Side-chain substitutions in an antibody Fv modelled against an Hpt domain protein

The site on this Hpt domain protein from Rhodobacterales posed a problem of mixed chemistry. Its largely helical surface interspersed acidic and basic side chains with nonpolar ones, so an antibody Fv had to cover hydrophobic groups without stranding the charges beside them. All structures and binding effects described here were model predictions, and experiments might show otherwise.

Target sequence: MDPQKLTDLYSQLGETSAEDVVCRAIEELAVRLTHCERLWRQNDVENLRKSARSLIAISEQIGMIAMASIAQDVTNAIDSDDAPAVAATLFRLIRVGESSLTAVWEQHDLTV

Starting Fv: VH: EVQLVESGGGLVQPGGSLRLSCAASGFSLRRKLMSWVRQAPGKGLEWVSLIFPRGTKNYADSVKGRFIISRDNSKNTLYLQMNSLRAEDTAVYYCARQSAGGDPTVWGQGTTVTVSS VL: DIQLTQSPSFLSASVGDRVTITCRASQGMIYNLAWYQQKPGKAPKLLIYGADNLESGVPSRFSGSGSGTEFKLTISSLQPEDFATYYCQQSTILLTVTFGQGTRLEIK

Predicted complex (target, then binder):
């Protein structure tokens, strides 16, 4: 995660508006990650590629560099027609995604 | 003291409706991931629904299309609207607050819903 | 959808015994597993989160272990207050919650 990206966001928008952007991004990432997993189980590779690509921009918006990189790896595995690599990179995306979403929630004290 | 208190349970006929409420105290619902979990008599825990702070929702397949989770942050209250009730919906319904890791950690004492002719 | 299967479903043991309860995923990986204790008429209580982290206030005789698709809850020396039903639980990407069917632990 790039903490400077979040700091810049808070500086530019103010606390309340930046928190709204972060909360919206977390919710959208959770939905899209779950959708990727479902599409993979359905063997819908074309829509999986689209959904994984959509994660890159959202992840970058709030500084989730590892998620963005792994999402790119999923699209690359699909483009290489490498089904084992698609499964491996997707499960890594989900694991790292869960950790990243949790870390952002905790860092910005959304528990109060 | 952090508390969740459920209410609105009762006896209802199949096909009927009930609205459950969960009043939160000691914390604000505004930024919390909240859930409903139920437990049929003598059975295990079954997750029913959750709602994100900004209103994104998800449901178990068994209730999808019949139950509606909602929140009213100004009243610090979570709701579950239950429509088209069936005998298998008979259970104790718990309200829960989820941790940042996504685990239900603060639980209410539950409210009982009985669906019977 | 992931299903969690606990084994055994029922366990009879004596005070002082070491017991182990297993939770296994039907498909996919478990990466955020929790364990709960529930006594009759009461709401569940969190014991372990993240597979092996003890929740504050939970006695050290409880421990969690495992990775991938198989996880274990261990009670190193049973106490009278430990007779209860135990559930494993996982959340997937904050959007779904799944519980195991439960393991009832009774006094022998």
């Amino acid at each position: 995660m790039d903490p400077q990206k979040l700091t810049d966001l808070y500086s530019q928008l103010g606390e309340t508006s930046a928190e709204d952007v972060v909360c919206r991004a977390i919710e959208e990432l959770a939905v899209r990650l779950t959708h990727c997993e479902r599409l993979w189980r359905q063997n819908d590779v074309e829509n999986l590629r689209k959904s994984a690509r959509s994660l890159i921009a959202i992840s970058e918006q709030i500084g989730m560099i590892a998620m963005a990189s792994i999402a790119q790896d999923v699209t690359n595995a699909i483009d290489s027609d490498d089904a084992p690599a698609v499964a491996a990179t997707l499960f890594r995306l989900i694991r790292v995604g869960e950790s990243s979403l949790t870390a952002v929630w905790e860092q910005h004290d959304l528990t109060v | 003291e952090v508390q969740l208190v459920e209410s609105g349970g009762g006896l209802v006929q199949p096909g009927g409706s009930l609205r459950l409420s969960c009043a939160a105290s000691g914390f604000s619902l505004r930024r919390k991931l909240m859930s409903w979990v139920r437990q049929a008599p003598g059975k295990g825990l079954e997750w029913v629904s959750l709602i994100f702070p900004r209103g994104t929702k998800n449901y178990a397949d068994s209730v999808k299309g019949r139950f509606i989770i909602s929140r009213d942050n100004s009243k610090n209250t979570l709701y579950l609207q239950m429509n088209s009730l069936r005998a298998e919906d008979t259970a104790v319904y718990y309200c829960a607050r989820q941790s940042a890791g996504g685990d239900p950690t603060v639980w209410g004492q539950g409210t009982t819903v009985t669906v019977s002719s | 959808d992931i299903q969690l299967t606990q084994s055994p479903s029922f366990l009879s043991a004596s005070v002082g015994d070491r017991v182990t309860i297993t939770c296994r995923a039907s498909q996919g990986m478990i990466y955020n597993l929790a364990w709960y204790q529930q006594k009759p008429g009461k709401a569940p209580k969190l014991l372990i989160y993240g597979a092996d982290n003890l929740e504050s206030g939970v006695p050290s005789r409880f421990s969690g272990s495992g990775s991938g698709t198989e996880f274990k809850l261990t009670i190193s020396s049973l106490q009278p207050e430990d007779f209860a039903t135990y559930y494993c639980q996982q959340s997937t990407i904050l959007l779904t919650v799944t519980f195991g069917q439960g393991t009832r632990l009774e006094i022998k």

Numbering was sequential along each chain. Binder residues are marked VH or VL, and unmarked residues belong to the target. Each mutant was built on and compared with the template, the best design up to that point.

VH F52K replaced a CDR-H2 ring that lay against E27, A30 and W105. The mutant was predicted to engage the target less tightly than the template did. It could not be placed reliably, but lysine was plausibly a poor substitute for an aromatic face on this partly nonpolar patch.

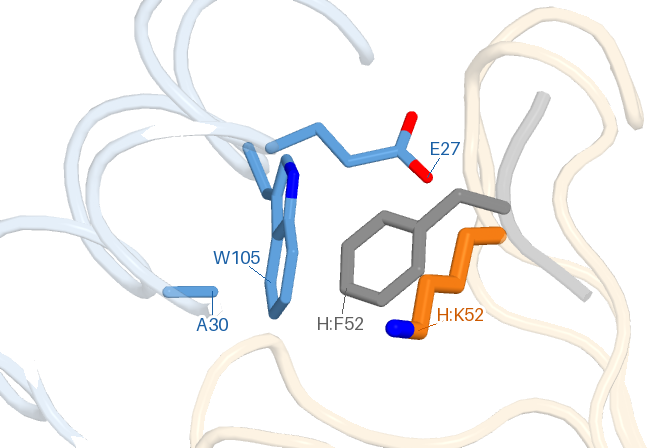
VH F52K near E27, A30 and W105, with the old side chain gray, the new one orange and target residues blue. Each close-up shows one of several predicted models, with close polar atoms joined by dashes; only those that persist from model to model count as bonds in the text.

VH P53A/G55R was combined with VL I93N. VH P53 had rested on W105, VH G55 had grazed E27, and VL I93 had contacted A30, L33 and I94 while its backbone hydrogen-bonded to E98. After these mutations, the binder was expected to bind more loosely. Its position was uncertain, and no single mutation could be blamed.

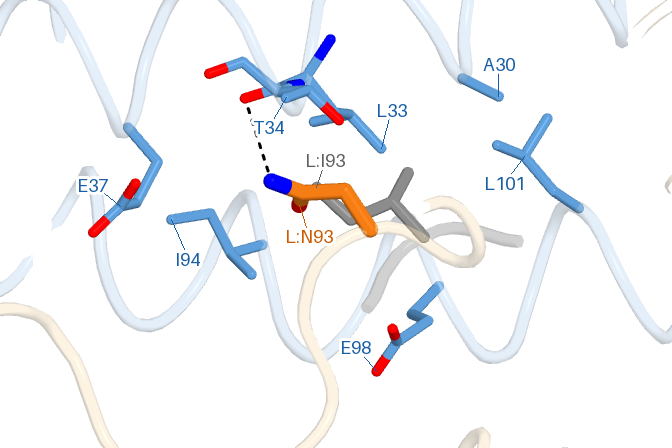
VL I93N near A30, L33, I94 and E98.

VH R54F removed a CDR-H2 arginine that formed a salt bridge with D20 and lay along C23, R24 and E27, close to the positive charge of R24. The mutation was predicted to favor complex formation and entered the template. The phenylalanine covered D20, C23 and R24 and kept the backbone hydrogen bond to E27. VH R30 and VH R31 now paired with D20, and VH R31 also bonded to the T16 backbone, although VH P53 left W105. The ring probably supplied packing without charge repulsion, while nearby arginines satisfied D20.

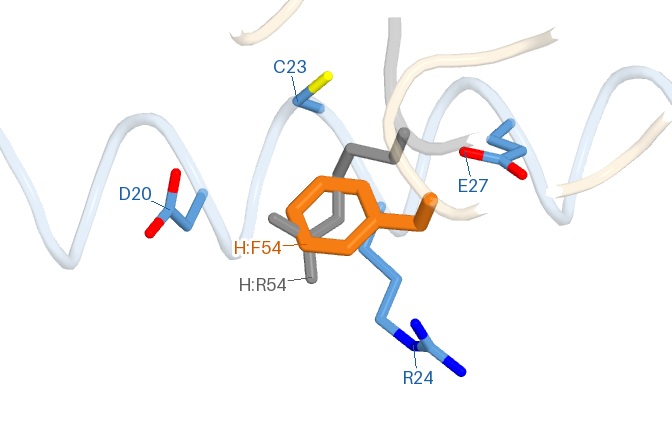
VH R54F near D20, C23, R24 and E27.

VH R31K was combined with VL L94N/L95I. VH R31 had paired with E19 and D20, bonded to T16 and touched C23 and L110; VL L94 had met W105, and VL L95 had met V31 and T34. The mutant was predicted to bind less tightly than the template. The lysine kept only the salt bridges, the asparagine made no lasting contact, and the isoleucine added A30. Lost packing may have contributed, but the mutations were not separated.

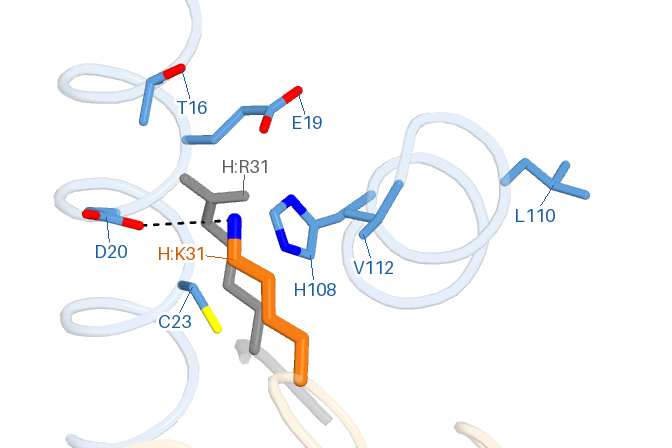
VH R31K near T16, E19, D20, C23 and L110.

VH R30K/T56R was combined with VL L95F. VH R30 had paired with D20, VH T56 had hydrogen-bonded to E27 and touched V31, and VL L95 had rested on V31 and T34. After these changes, the binder was modelled to bind far more loosely. No dependable arrangement emerged, so crowding by the larger side chains remained a conjecture.

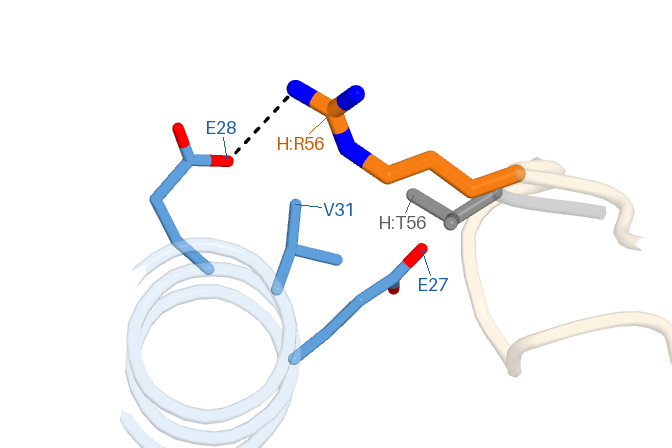
VH T56R near E27, E28 and V31.

VH F52W/A100P was combined with VL T92S. VH F52 had contacted E27 and A30, VH A100 in CDR-H3 had contacted W105 and E106, and VL T92 had brushed T34 and E98. The set was computed to favor complex formation and was carried forward. The larger tryptophan also reached W105, the proline retained the alanine's partners, and the serine hydrogen-bonded to E98. Nearby, VL I93 exchanged A30 and L33 for L101, and VL L94 gained L33 and E98, while VH K32 lost its bond to V112. Broader aromatic packing, a stiffer loop or the new hydrogen bond could each have helped.

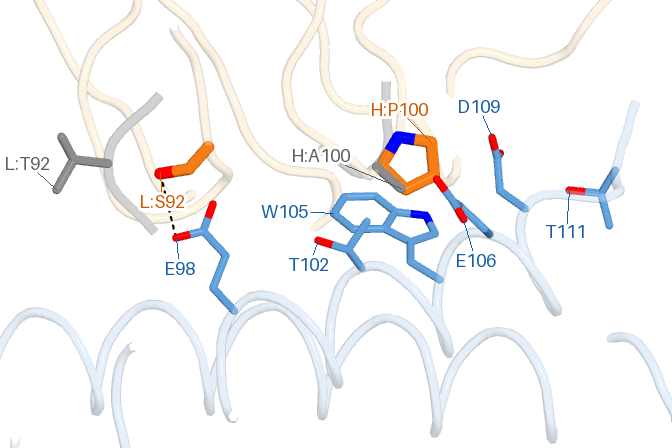
VH A100P and VL T92S near E98, T102, W105 and E106.

VH F54N/G55N was combined with VL I93T. VH F54 had covered D20, C23, R24 and E27, the VH G55 backbone had bonded to E27, and VL I93 had touched E98 and L101. The mutant was predicted to engage the target far less tightly than the template did. Its placement was unreliable, although trading nonpolar side chains for polar ones could have cost packing.

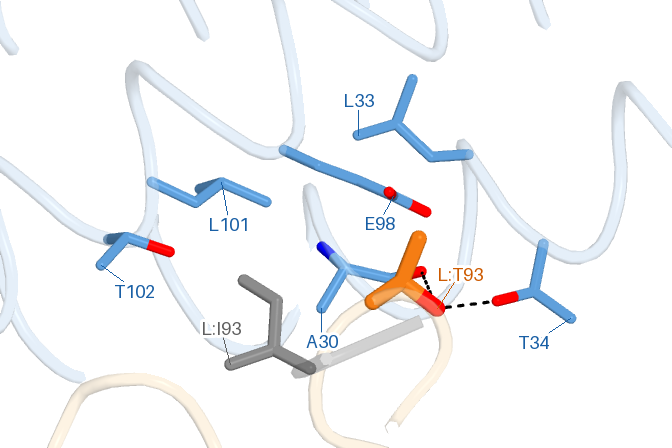
VL I93T near L33, E98 and L101.

VH W52F/F54G/G101S altered the tryptophan on E27, A30 and W105, the ring over D20, C23 and R24, and a glycine skimming T102. After these mutations, the binder was expected to bind much more loosely. VH F52 kept the tryptophan's partners and VH S101 made only glancing contact, but VH G54 retained just its backbone bond to E27. VL S92 also lost its bond to E98. Removal of the VH F54 ring was a plausible cause, though not an isolated one.

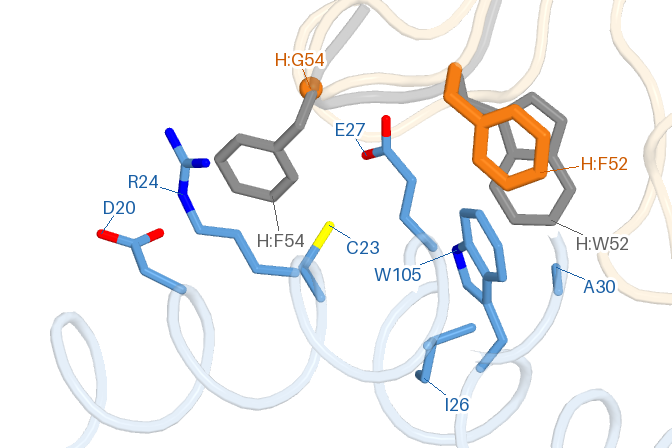
VH W52F/F54G near D20, C23, R24, E27, A30 and W105.

VL L95K replaced a CDR-L3 leucine that, in this template, had no persistent target contact. The mutation was predicted to favor complex formation and joined the template. The lysine formed a salt bridge with E98 and a hydrogen bond to T102, suggesting that a long cationic side chain could use polar partners unavailable to leucine.

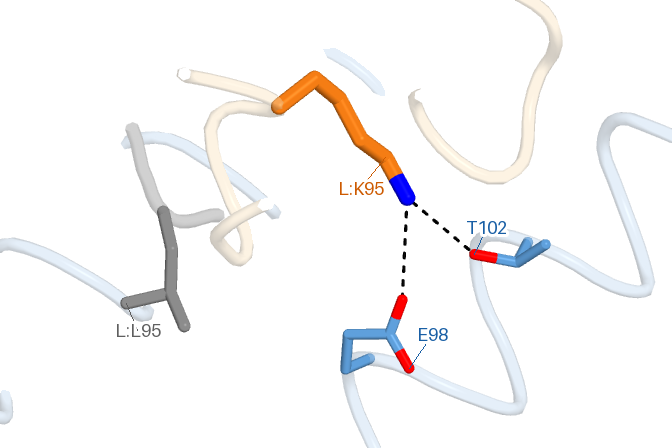
VL L95K near E98 and T102, with the old binder superposed on the new pose.

VH P53F/G102M was combined with VL S91T. Of the original residues, only VH P53 had made sustained contact, with C23 and W105. The mutant was predicted to bind less tightly than the template. The phenylalanine added I26 and a backbone bond to E27, while the methionine grazed E106 and the threonine stayed unengaged. However, VH W52 lost W105 and VH G55 lost its bond to E27, so the bulkier ring may have unsettled its CDR-H2 neighbors.

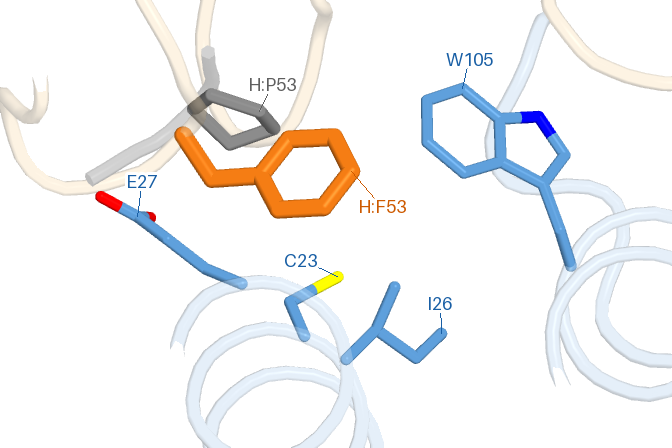
VH P53F near C23, I26, E27 and W105.

VH R31G removed the CDR-H1 side chain that paired with E19 and D20, bonded to T16 and touched C23. After this mutation, the binder was modelled to bind about as before, and the template was kept. The glycine only skimmed C23, W105 and L110. The salt bridges apparently added little net benefit, perhaps because water competed for these charges.

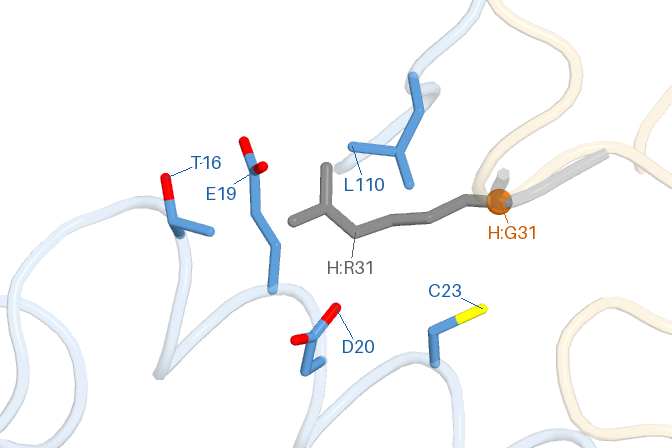
VH R31G near T16, E19, D20, C23 and L110.

VH L33V shortened a CDR-H1 residue resting on W105. It was computed to leave complex formation essentially unaffected and was not retained. Valine still reached W105, suggesting that either aliphatic side chain sufficed.

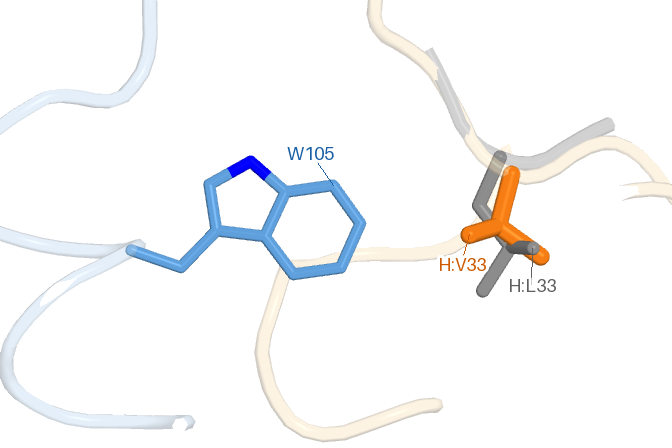
VH L33V beside W105.

VH D103S changed a CDR-H3 residue with no stable target contact. The mutant was predicted to engage the target about as tightly as the template did and was not adopted. The serine was equally unengaged, consistent with a position outside the interface.

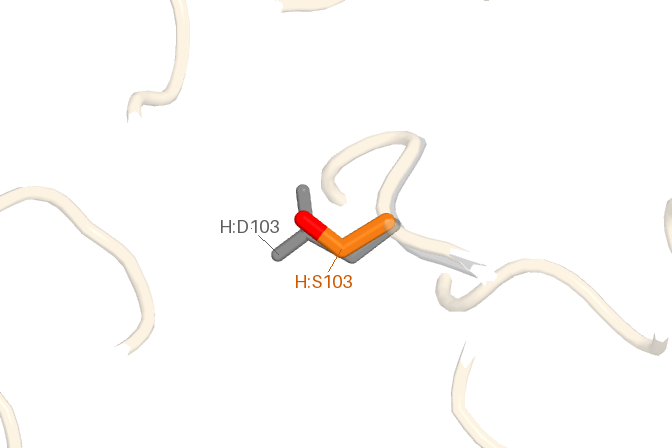
VH D103S, with no target residue near enough to be drawn.

VH F54I replaced the ring covering D20, C23 and R24. After this mutation, the binder was expected to bind more loosely. Isoleucine contacted R24 and E27 and kept the backbone bond, but missed D20 and C23. Hydrophobicity alone therefore seemed insufficient, and the breadth of the ring probably mattered.

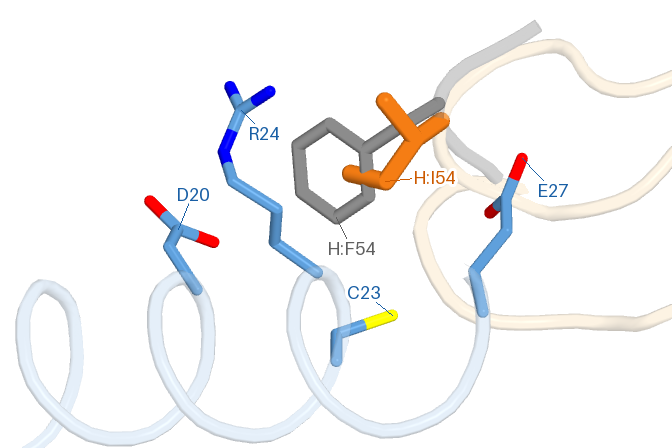
VH F54I near D20, C23, R24 and E27.

VL I93V trimmed a side chain lying against the target's L33 and E98. It was predicted to leave complex formation much as it was, and the template stood. Valine kept those partners and added A30, so the missing carbon appeared dispensable.

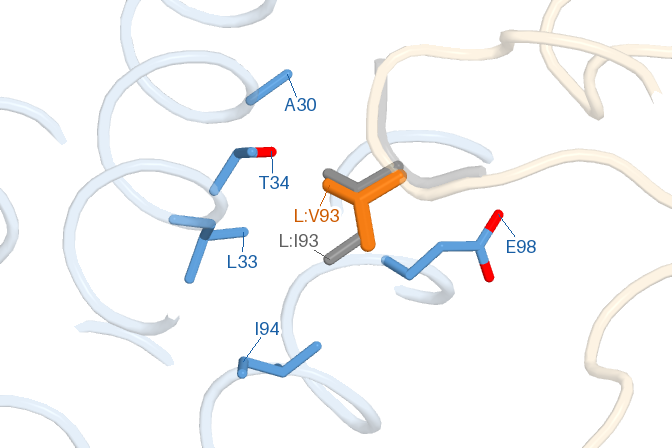
VL I93V near A30, L33 and E98.

VH W52Y/T56K/P100N changed the tryptophan on I26, E27, A30 and W105, the threonine on E27 and V31, and the proline on W105 and E106. The mutant was predicted to engage the target far less tightly than the template did. No trustworthy complex was obtained, leaving the individual effects unresolved.

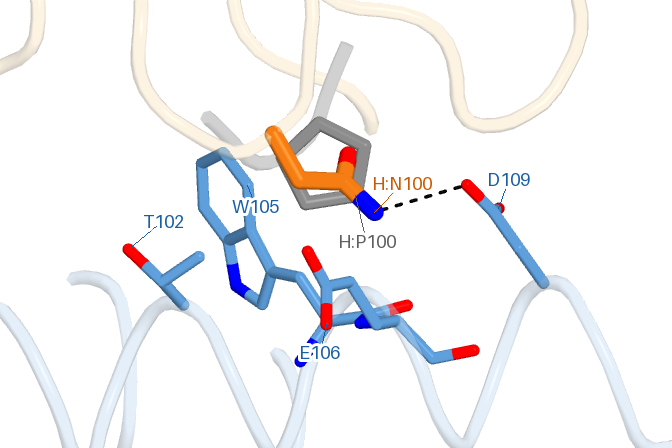
VH P100N near T102, W105 and E106.

The best design carried VH F52W/R54F/A100P and VL T92S/L95K. It had a confidently modelled interface and was predicted to bind far more tightly than the starting Fv.

Final Fv: VH: EVQLVESGGGLVQPGGSLRLSCAASGFSLRRKLMSWVRQAPGKGLEWVSLIWPFGTKNYADSVKGRFIISRDNSKNTLYLQMNSLRAEDTAVYYCARQSPGGDPTVWGQGTTVTVSS VL: DIQLTQSPSFLSASVGDRVTITCRASQGMIYNLAWYQQKPGKAPKLLIYGADNLESGVPSRFSGSGSGTEFKLTISSLQPEDFATYYCQQSSILKTVTFGQGTRLEIK

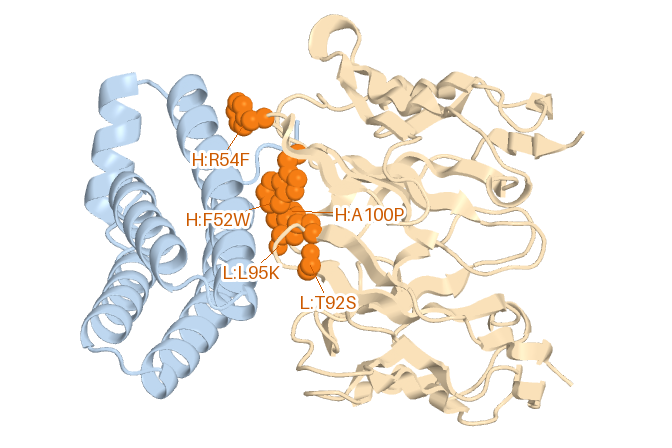
The final complex, with the target pale blue, the binder pale orange and side chains differing from the start shown as orange spheres.

Overall, the predictions favored an aromatic CDR-H2 against the helical face, with phenylalanine at VH 54 over D20, C23 and R24 and tryptophan at VH 52 across I26, E27, A30 and W105. They also favored lysine at VL 95, facing E98 and T102. Support for the tryptophan, VH P100 and VL S92 came only from combined mutations. Leucine or valine at VH 33 and isoleucine or valine at VL 93 served about equally, and the side chains of VH R31 and VH D103 appeared dispensable. The predictions argued against lysine at VH 52 and against arginine or isoleucine at VH 54. Less conclusively, they favored preserving VH P53, VH G55 and VH T56 around E27, since every combination that altered them was modelled to bind more weakly.